Interviewer: What is the target, and where is the site?

Designer: It is an Hpt domain-containing protein from Pinisolibacter, possibly just one domain of it. The site is mostly helical, mixing hydrophobic patches with polar and charged side chains.

Interviewer: The target sequence is MNMIGVERTSGNGSDATTGFAAVGREPAPIDLIHLARQTFGSSDLERDVLTLFVQQGAGLARRIAEAANATERGEIAHRLKGSAFAVGAVRVGRLAQALESATATVEIRGLTTDLAQAVDEVERFVASLLAPAA

The starting antibody Fv is VH: EVKLQQSGAELVKPGASVKLSCTASGFSYRYSSMHWVKQRPGQGLEWIGRIYPYFGVTKYDPKFQGKATITVDMYSNIAYLRLTSLTSEDTAVYYCGREDNLDFSFLWGAGTTVTVSS VL: DIELTQSPSSVPVTLGESVSISCRSSTSVPPIFGFDQLYWFLQRPGQSPQLLIYYASDRASGVSDRFSGSGSGTDFTLRISRVEAGDFGVYYCLQQGLKPSTFGSGTKLEIK

Co-folded model of the target and the binder:
Amino acid sequence: MNMIGVERTSGNGSDATTGFAAVGREPAPIDLIHLARQTFGSSDLERDVLTLFVQQGAGLARRIAEAANATERGEIAHRLKGSAFAVGAVRVGRLAQALESATATVEIRGLTTDLAQAVDEVERFVASLLAPAA
Amino acid sequence: EVKLQQSGAELVKPGASVKLSCTASGFSYRYSSMHWVKQRPGQGLEWIGRIYPYFGVTKYDPKFQGKATITVDMYSNIAYLRLTSLTSEDTAVYYCGREDNLDFSFLWGAGTTVTVSS
Amino acid sequence: DIELTQSPSSVPVTLGESVSISCRSSTSVPPIFGFDQLYWFLQRPGQSPQLLIYYASDRASGVSDRFSGSGSGTDFTLRISRVEAGDFGVYYCLQQGLKPSTFGSGTKLEIK
């Protein structure tokens, strides 16, 4: 079975922006159309990928906030960026991308706060999406 | 401090069923998965399956499909392993393990010995 | 049908020596989100297993820097430097990149 460990595409497509999504007003924390393309419409694979991203993404975000130095933070941020874009978590991906190169302490603090919020929004969205029908 | 407490030893007859429990304290299931692992006397570790309790997603090794059922009661924080149609091959120590993705830990219970005796 | 073969199956070691333990997968273990899904555990005699290494190379909290993990794909290695009495037991690798998750065959580290 092919896991979402799919290699990063060579193109840095931000098609979410062509769908007219404003910063802070994006329709959903996960671009489900993008995810469906990446998983070939397999609902089992989508469920697996979303579960793993939420589980590991929260940990990665915590490691970014606790990183001892810029090199460590940049490496973890790079990995979170790749996984976030792969599943369609565009805001998480963009925040991780900004953290990958951030150097100012105030900027890093603000970005890590925003990242924690973005990951929490994804987690809640995924939990709602995967919950059994009431 | 996070602790996993497993239920006591079981002596059961062939063909019976048993339900083992693993009580987790001091952590949230939201970012954890619970594993069940079998170890027959003098043998290595066999992965049975895993549940992501918050999402209700469960995965099994195909060898345990139909033999094992993994569940979690989120209100009591108890994970369960139900084994059915027991045979002598099911005599083993059964461990629960909690994998936590917030602190990158993988904690193990002390194990529950199941003895299937005719 | 995934097999994780550890070698050696058993190795006698003198205290203070260094040792390497191999975990080889029959199929390449894909990383998930860029992290190798390979874990190392130590099971001391009569005890539950204890996590040493996650993601192939990251040490678990409280684990001595005498333990280091490396590798990717089909070949993973655990290195133990300056072996101490508490290091004896059976070492297992676990992969979680391929389904089902699979434990390795085990490597027994014993006093020489």
């Amino acid at each position: 079975m092919n896991m979402i460990g799919v290699e990063r595409t060579s193109g840095n497509g931000s098609d979410a922006t062509t769908g007219f999504a404003a910063v802070g007003r994006e329709p959903a924390p996960i671009d489900l159309i993008h995810l469906a393309r990446q998983t070939f419409g397999s609902s089992d694979l989508e469920r697996d990928v979303l579960t793993l991203f939420v589980q590991q993404g929260a940990g990665l975000a915590r490691r970014i906030a606790e990183a001892a130095n810029a090199t460590e933070r940049g490496e973890i941020a790079h990995r979170l960026k790749g996984s976030a874009f792969a599943v369609g978590a565009v805001r998480v991906g963009r925040l991780a991308q900004a953290l990958e190169s951030a150097t100012a302490t105030v900027e890093i603090r603000g970005l890590t706060t925003d990242l924690a919020q973005a990951v929490d929004e994804v987690e809640r969205f995924v939990a709602s999406l995967l919950a059994p029908a009431a | 401090e996070v602790k996993l407490q497993q239920s006591g030893a079981e002596l059961v007859k062939p063909g019976a069923s048993v339900k083992l429990s693993c009580t987790a304290s001091g952590f949230s299931y939201r970012y954890s998965s619970m594993h069940w692992v079998k170890q027959r006397p003098g043998q290595g570790l066999e992965w049975i399956g895993r549940i992501y309790p918050y999402f209700g997603v469960t995965k099994y090794d195909p060898k345990f499909q139909g033999k094992a059922t993994i569940t979690v009661d989120m209100y009591s924080n108890i994970a369960y392993l139900r084994l059915t149609s027991l045979t002598s091959e099911d005599t083993a120590v059964y461990y629960c393990g909690r994998e936590d993705n917030l602190d990158f830990s993988f904690l193990w219970g002390a194990g529950t010995t199941v003895t299937v005796s005719s | 049908d995934i097999e994780l073969t550890q070698s050696p199956s058993s190795v006698p070691v003198t205290l203070g020596e260094s040792v390497s333990i191999s975990c080889r997968s029959s199929t390449s273990v894909p990383p998930i989100f860029g992290f190798d899904q390979l874990y190392w555990f130590l099971q001391r005699p009569g005890q539950s297993p204890q996590l040493l290494i996650y993601y192939a190379s990251d040490r678990a909290s409280g684990v001595s820097d005498r333990f280091s993990g490396s590798g990717s794909g089909t070949d993973f290695t655990l290195r133990i430097s300056r072996v101490e009495a508490g290091d004896f037991g059976v070492y297992y690798c676990l992969q979680q990149g391929l389904k089902p998750s699979t434990f390795g065959s085990g490597t027994k580290l014993e006093i020489k």

How should I read the results?

Designer: All structures and effects on binding are computed predictions, not measurements. H: and L: mark the antibody's heavy and light chains, each numbered sequentially, and residues without a prefix are the target's.

Interviewer: The first swap is L:D58N, in CDR-L2. What happens?

Designer: L:Asp58 forms a salt bridge with Arg63, and replacing it is predicted to diminish binding. No reliable pose emerges, so I can only infer that the negative charge matters here. The starting design remains the current lead.

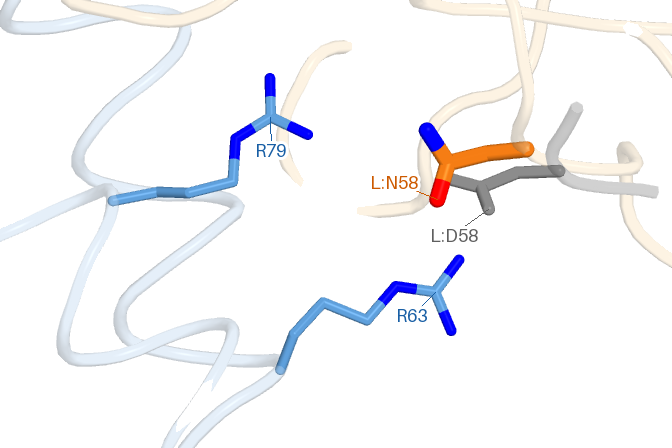
L:D58N near Arg63 and Arg79, with the old side chain gray, the new one orange and target residues blue. Here and below, any dashes link polar atoms that lie close in one sampled model; the description keeps to bonds found in a majority of the models.

Interviewer: What about H:V57T with L:F33L?

Designer: H:Val57 in CDR-H2 rests against Arg47, and L:Phe33 in CDR-L1 against Leu52, Phe53, Ser83 and Val87. The pair is superior by the score and becomes the current lead. The threonine only grazes Arg47, while the leucine loses Val87 but adds a backbone hydrogen bond to Ser83. L:Tyr55 gains a hydrogen bond to Gln56, and L:Asp58 a salt bridge to Arg79, though H:Arg30 loses Asp120. The new polar contacts may help, but neither swap can be credited alone.

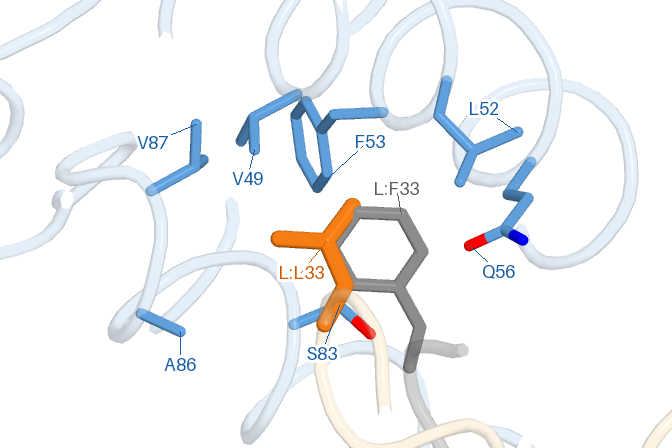
L:F33L among Leu52, Phe53, Ser83 and Val87.

Interviewer: Next come H:F55L and L:G34E.

Designer: H:Phe55 in CDR-H2 covers Thr51, Val54, Val126 and Leu130, whereas L:Gly34 has no stable contact. Predicted binding is about the same, so neither swap is kept. The leucine touches Thr51 and Ala127, and the glutamate finds no partner. Hydrogen bonding to Gln55 passes from H:Ser32 and H:Asn101 to H:Ser33, so gains and losses may cancel.

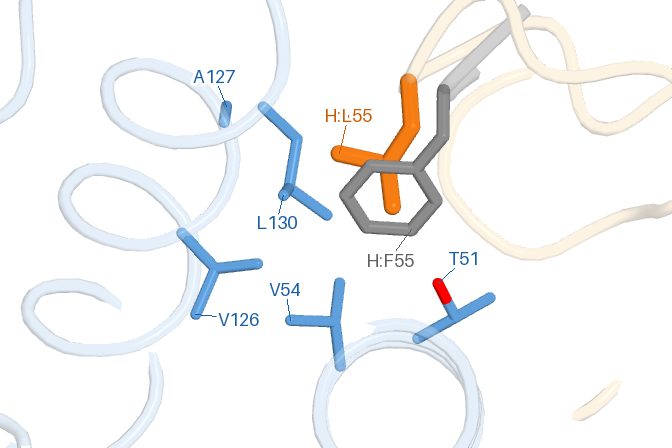
H:F55L beside Thr51, Val54, Val126, Ala127 and Leu130.

Interviewer: And H:S32G, in CDR-H1?

Designer: H:Ser32 hydrogen-bonds to Gln55 through its backbone. The swap makes little difference by the score and is dropped. Glycine makes the same bond, which suggests the side chain is dispensable.

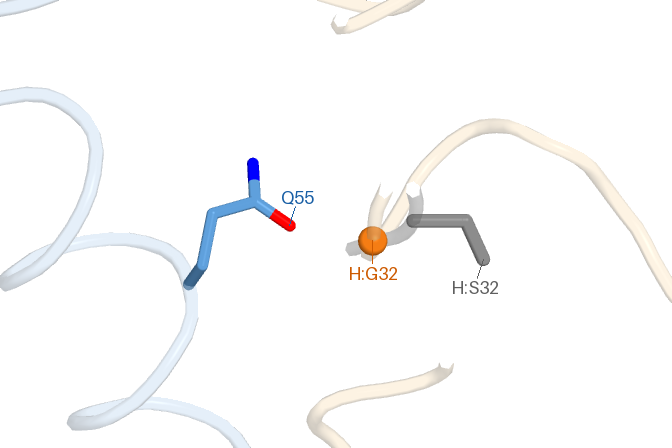
H:S32G next to Gln55.

Interviewer: What does H:L102I do in CDR-H3?

Designer: H:Leu102 lies against Ala58 and Arg62, with a backbone hydrogen bond to the latter. The result is level by the score, and leucine stays. Isoleucine keeps the packing without the bond, so that bond probably contributes little.

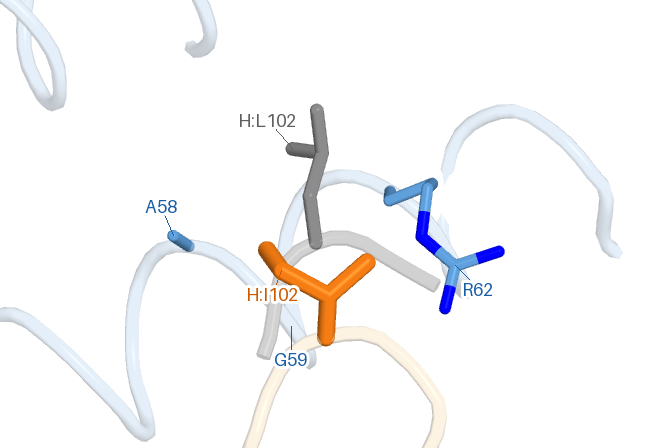
H:L102I near Ala58, Gly59 and Arg62.

Interviewer: How about H:F55I together with H:F104L?

Designer: H:Phe55 sits on its patch around Val54 and Leu130, and H:Phe104 in CDR-H3 on Gly59, Leu60 and Arg63. The pair is predicted to diminish binding greatly and is discarded. No dependable pose is found. Removing both rings may cost too much packing, or branched isoleucine may fit poorly, but the trial cannot separate the swaps.

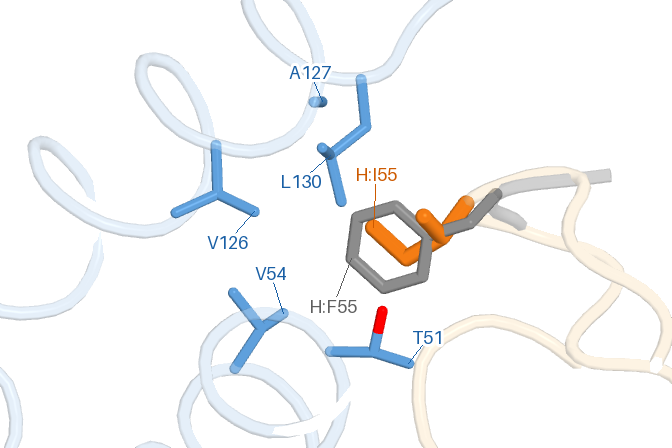
H:F55I with Thr51, Val54, Val126, Ala127 and Leu130.

Interviewer: Then there is H:S33N.

Designer: H:Ser33 in CDR-H1 has no lasting contact in the current lead. This swap is predicted to boost binding greatly and is carried forward. Asparagine hydrogen-bonds to Gln55, the backbone bond from H:Ser32 disappears, and H:Phe55 reaches Ala131. The longer amide, which can both donate and accept hydrogen bonds, probably meets the glutamine more readily than serine does.

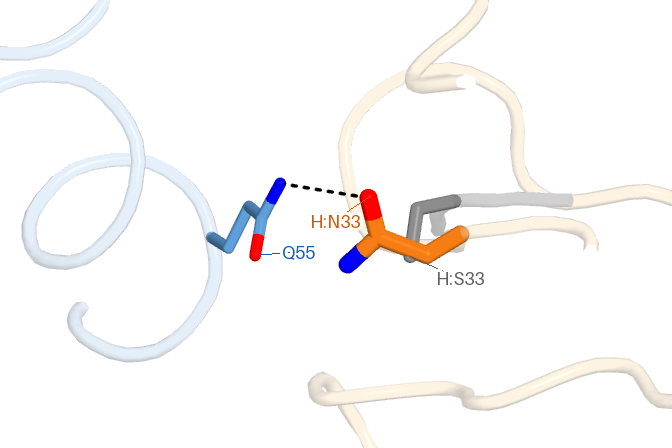
H:S33N beside Gln55.

Interviewer: What comes of H:Y52F and H:Y54L, both in CDR-H2?

Designer: H:Tyr52 contacts Thr51 and Gln55, and H:Tyr54 contacts Ala127. Together the swaps are superior by the score, giving a new current lead. H:Phe52 adds Val54, and H:Leu54 moves to Glu123. The pose shifts, bringing H:Tyr31 onto Val54 and H:Asn101 onto Leu52, while H:Phe55 leaves Thr51. Shedding the hydroxyl may let the H:Phe52 ring settle against hydrophobic Val54, though either swap could be responsible.

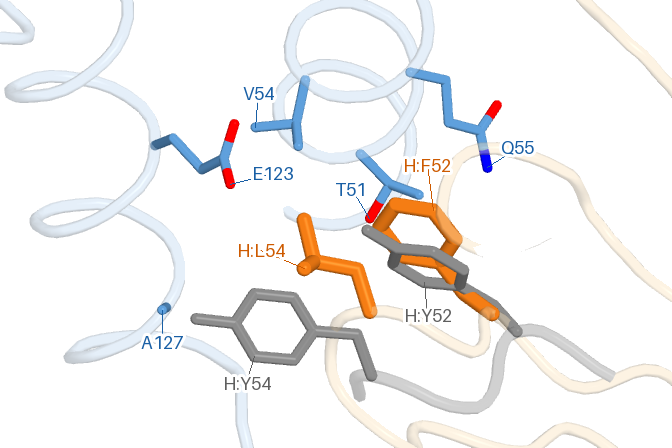
H:Y52F and H:Y54L with Thr51, Val54, Gln55, Glu123 and Ala127.

Interviewer: What about H:F55L on its own?

Designer: H:Phe55 now spans Val54, Val126, Ala127, Leu130 and Ala131. By the score the swap is roughly neutral, and it is not adopted. Leucine retains only Ala127 and Leu130, and H:Tyr31 loses Val54. The contacts don't explain why that costs so little.

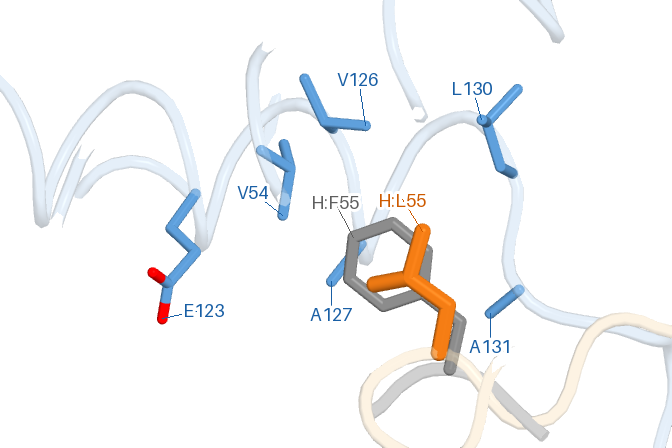
H:F55L near Val54, Val126, Ala127, Leu130 and Ala131.

Interviewer: And H:F52Y with L:I32L?

Designer: H:Phe52 touches Thr51, Val54 and Gln55, while L:Ile32 in CDR-L1 nestles among Leu45, Asp48, Val49 and Leu52. This combination is inferior by the score, so the current lead stands. Tyrosine loses Val54, and leucine loses Leu45 and Leu52. Either loss of hydrophobic packing could account for it.

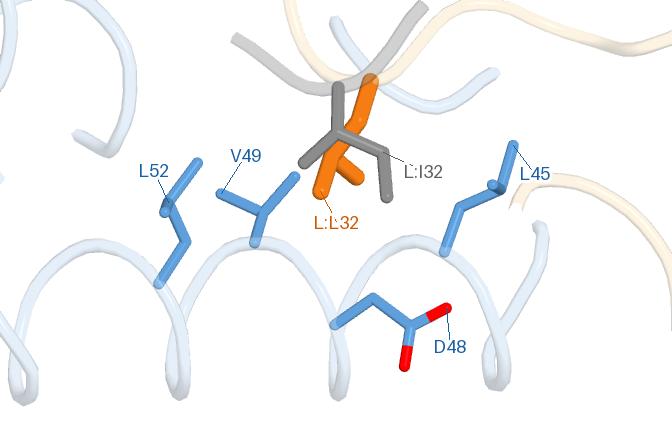
L:I32L among Leu45, Asp48, Val49 and Leu52.

Interviewer: How does H:G56R fare?

Designer: H:Gly56 in CDR-H2 just brushes Pro132. Predicted binding is essentially unchanged, and glycine stays. Arginine makes the same glancing contact, apparently with no partner for its charge.

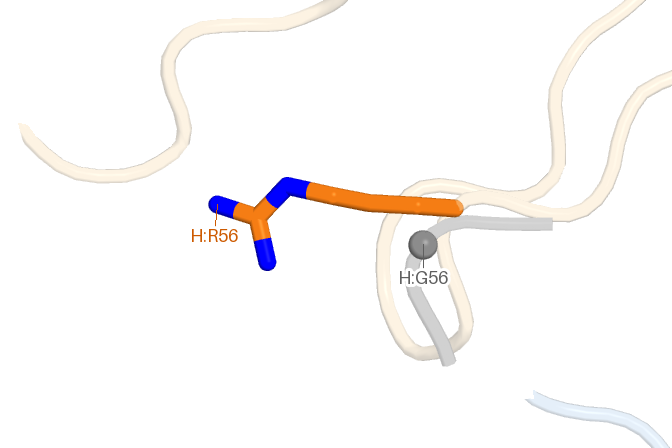
Close-up of H:G56R, with no target residue near enough to draw.

Interviewer: What happens with H:F52G?

Designer: That replaces the ring lying on Thr51, Val54 and Gln55. It is far inferior by the score and is set aside. Glycine holds no stable contact and the pose moves, with H:Tyr31 losing Val54 and Gln55, and H:Leu54 losing Glu123. H:Phe55 and H:Asn101 pick up some packing, but the ring probably both fills space and positions its neighbours.

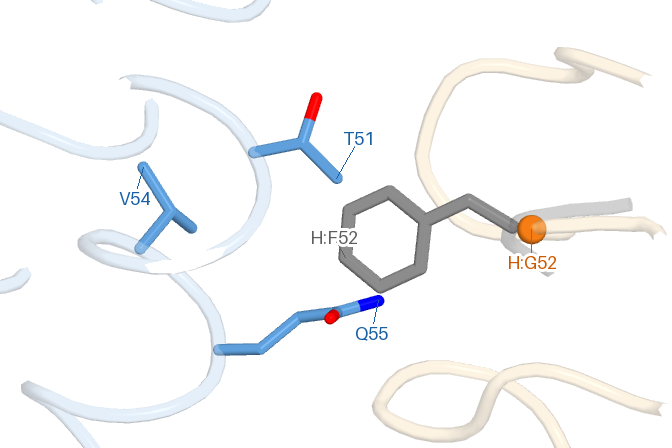
H:F52G beside Thr51, Val54 and Gln55.

Interviewer: And L:G34E alone?

Designer: L:Gly34 in CDR-L1 still has no persistent contact. The swap neither boosts nor diminishes predicted binding appreciably, and is left out. Glutamate also fails to engage the target, which likely explains the tolerance.

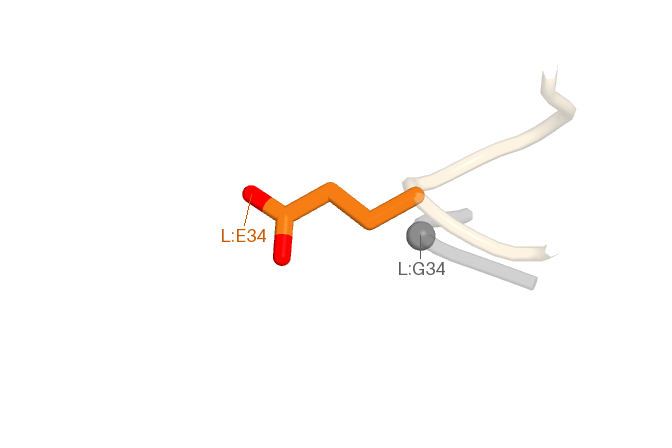
Close-up of L:G34E, with no target residue within drawing range.

Interviewer: What if H:G56R is combined with L:Q37L?

Designer: H:Gly56 skims Pro132, and L:Gln37 has no regular contact. The pair is on a par by the score, so the current lead stays. Arginine again only skims Pro132 and leucine engages nothing, so both positions seem peripheral.

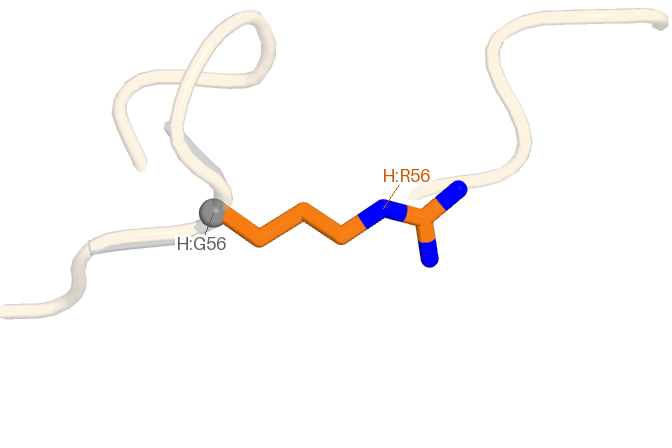
H:G56R, shown without any target residue close enough to include.

Interviewer: How about H:F52Y with H:F55M?

Designer: Both original rings touch Val54, with H:Phe52 extending to Thr51 and Gln55, and H:Phe55 to the patch from Val126 to Ala131. These swaps are predicted to diminish binding and are not kept. Tyrosine again loses Val54, as does H:Tyr31, and methionine misses Ala131. H:Lys59 gains a salt bridge to Asp44, apparently without compensating. The recurring loss of Val54 points to the hydroxyl, but this tyrosine swap is never isolated.

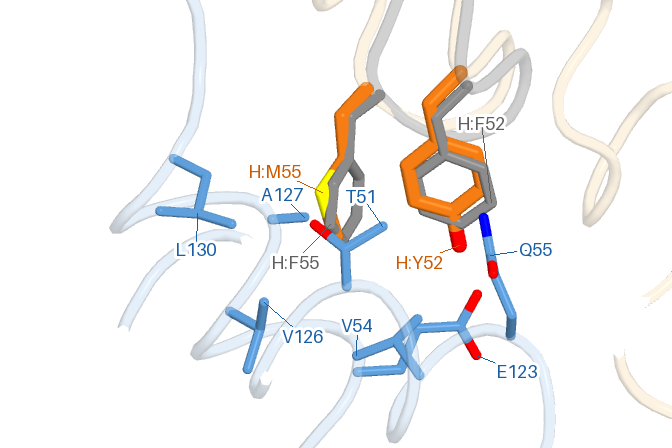
H:F52Y and H:F55M with Thr51, Val54, Gln55, Val126, Ala127 and Leu130.

Interviewer: Which design is best overall?

Designer: The one carrying H:S33N, H:Y52F, H:Y54L, H:V57T and L:F33L. It is far superior to the start by the score, with a confidently predicted interface.

Its sequence is VH: EVKLQQSGAELVKPGASVKLSCTASGFSYRYSNMHWVKQRPGQGLEWIGRIFPLFGTTKYDPKFQGKATITVDMYSNIAYLRLTSLTSEDTAVYYCGREDNLDFSFLWGAGTTVTVSS VL: DIELTQSPSSVPVTLGESVSISCRSSTSVPPILGFDQLYWFLQRPGQSPQLLIYYASDRASGVSDRFSGSGSGTDFTLRISRVEAGDFGVYYCLQQGLKPSTFGSGTKLEIK

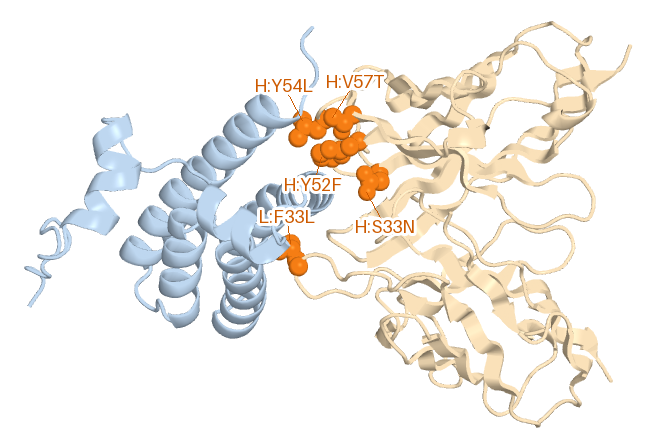
The final complex, with the target pale blue, the binder pale orange and side chains that differ from the start as orange spheres.

Interviewer: So what does this target want from a binder?

Designer: The predictions favor an amide at H:Asn33 for Gln55, supported by H:Asn101, and an aromatic ring at H:Phe52 over Thr51 and Val54. H:Phe55 covers the hydrophobic patch around Leu130, where leucine is also tolerated. Aliphatic L:Ile32 and L:Leu33 cover Val49 and Leu52. Complementary charges surround this core, pairing H:Arg30 with Glu123, H:Lys59 with Asp48, L:Lys99 with Asp44 and H:Asp103 with Arg63, though no swap probes those binder positions.

The predictions argue against removing the H:Phe52 ring, combining H:F55I with H:F104L and, more tentatively, restoring H:Tyr52. Neutralizing L:Asp58 is unfavorable too, at least in the starting design. Adding charge at H:Gly56 or L:Gly34, where it has no partner, brings no predicted benefit.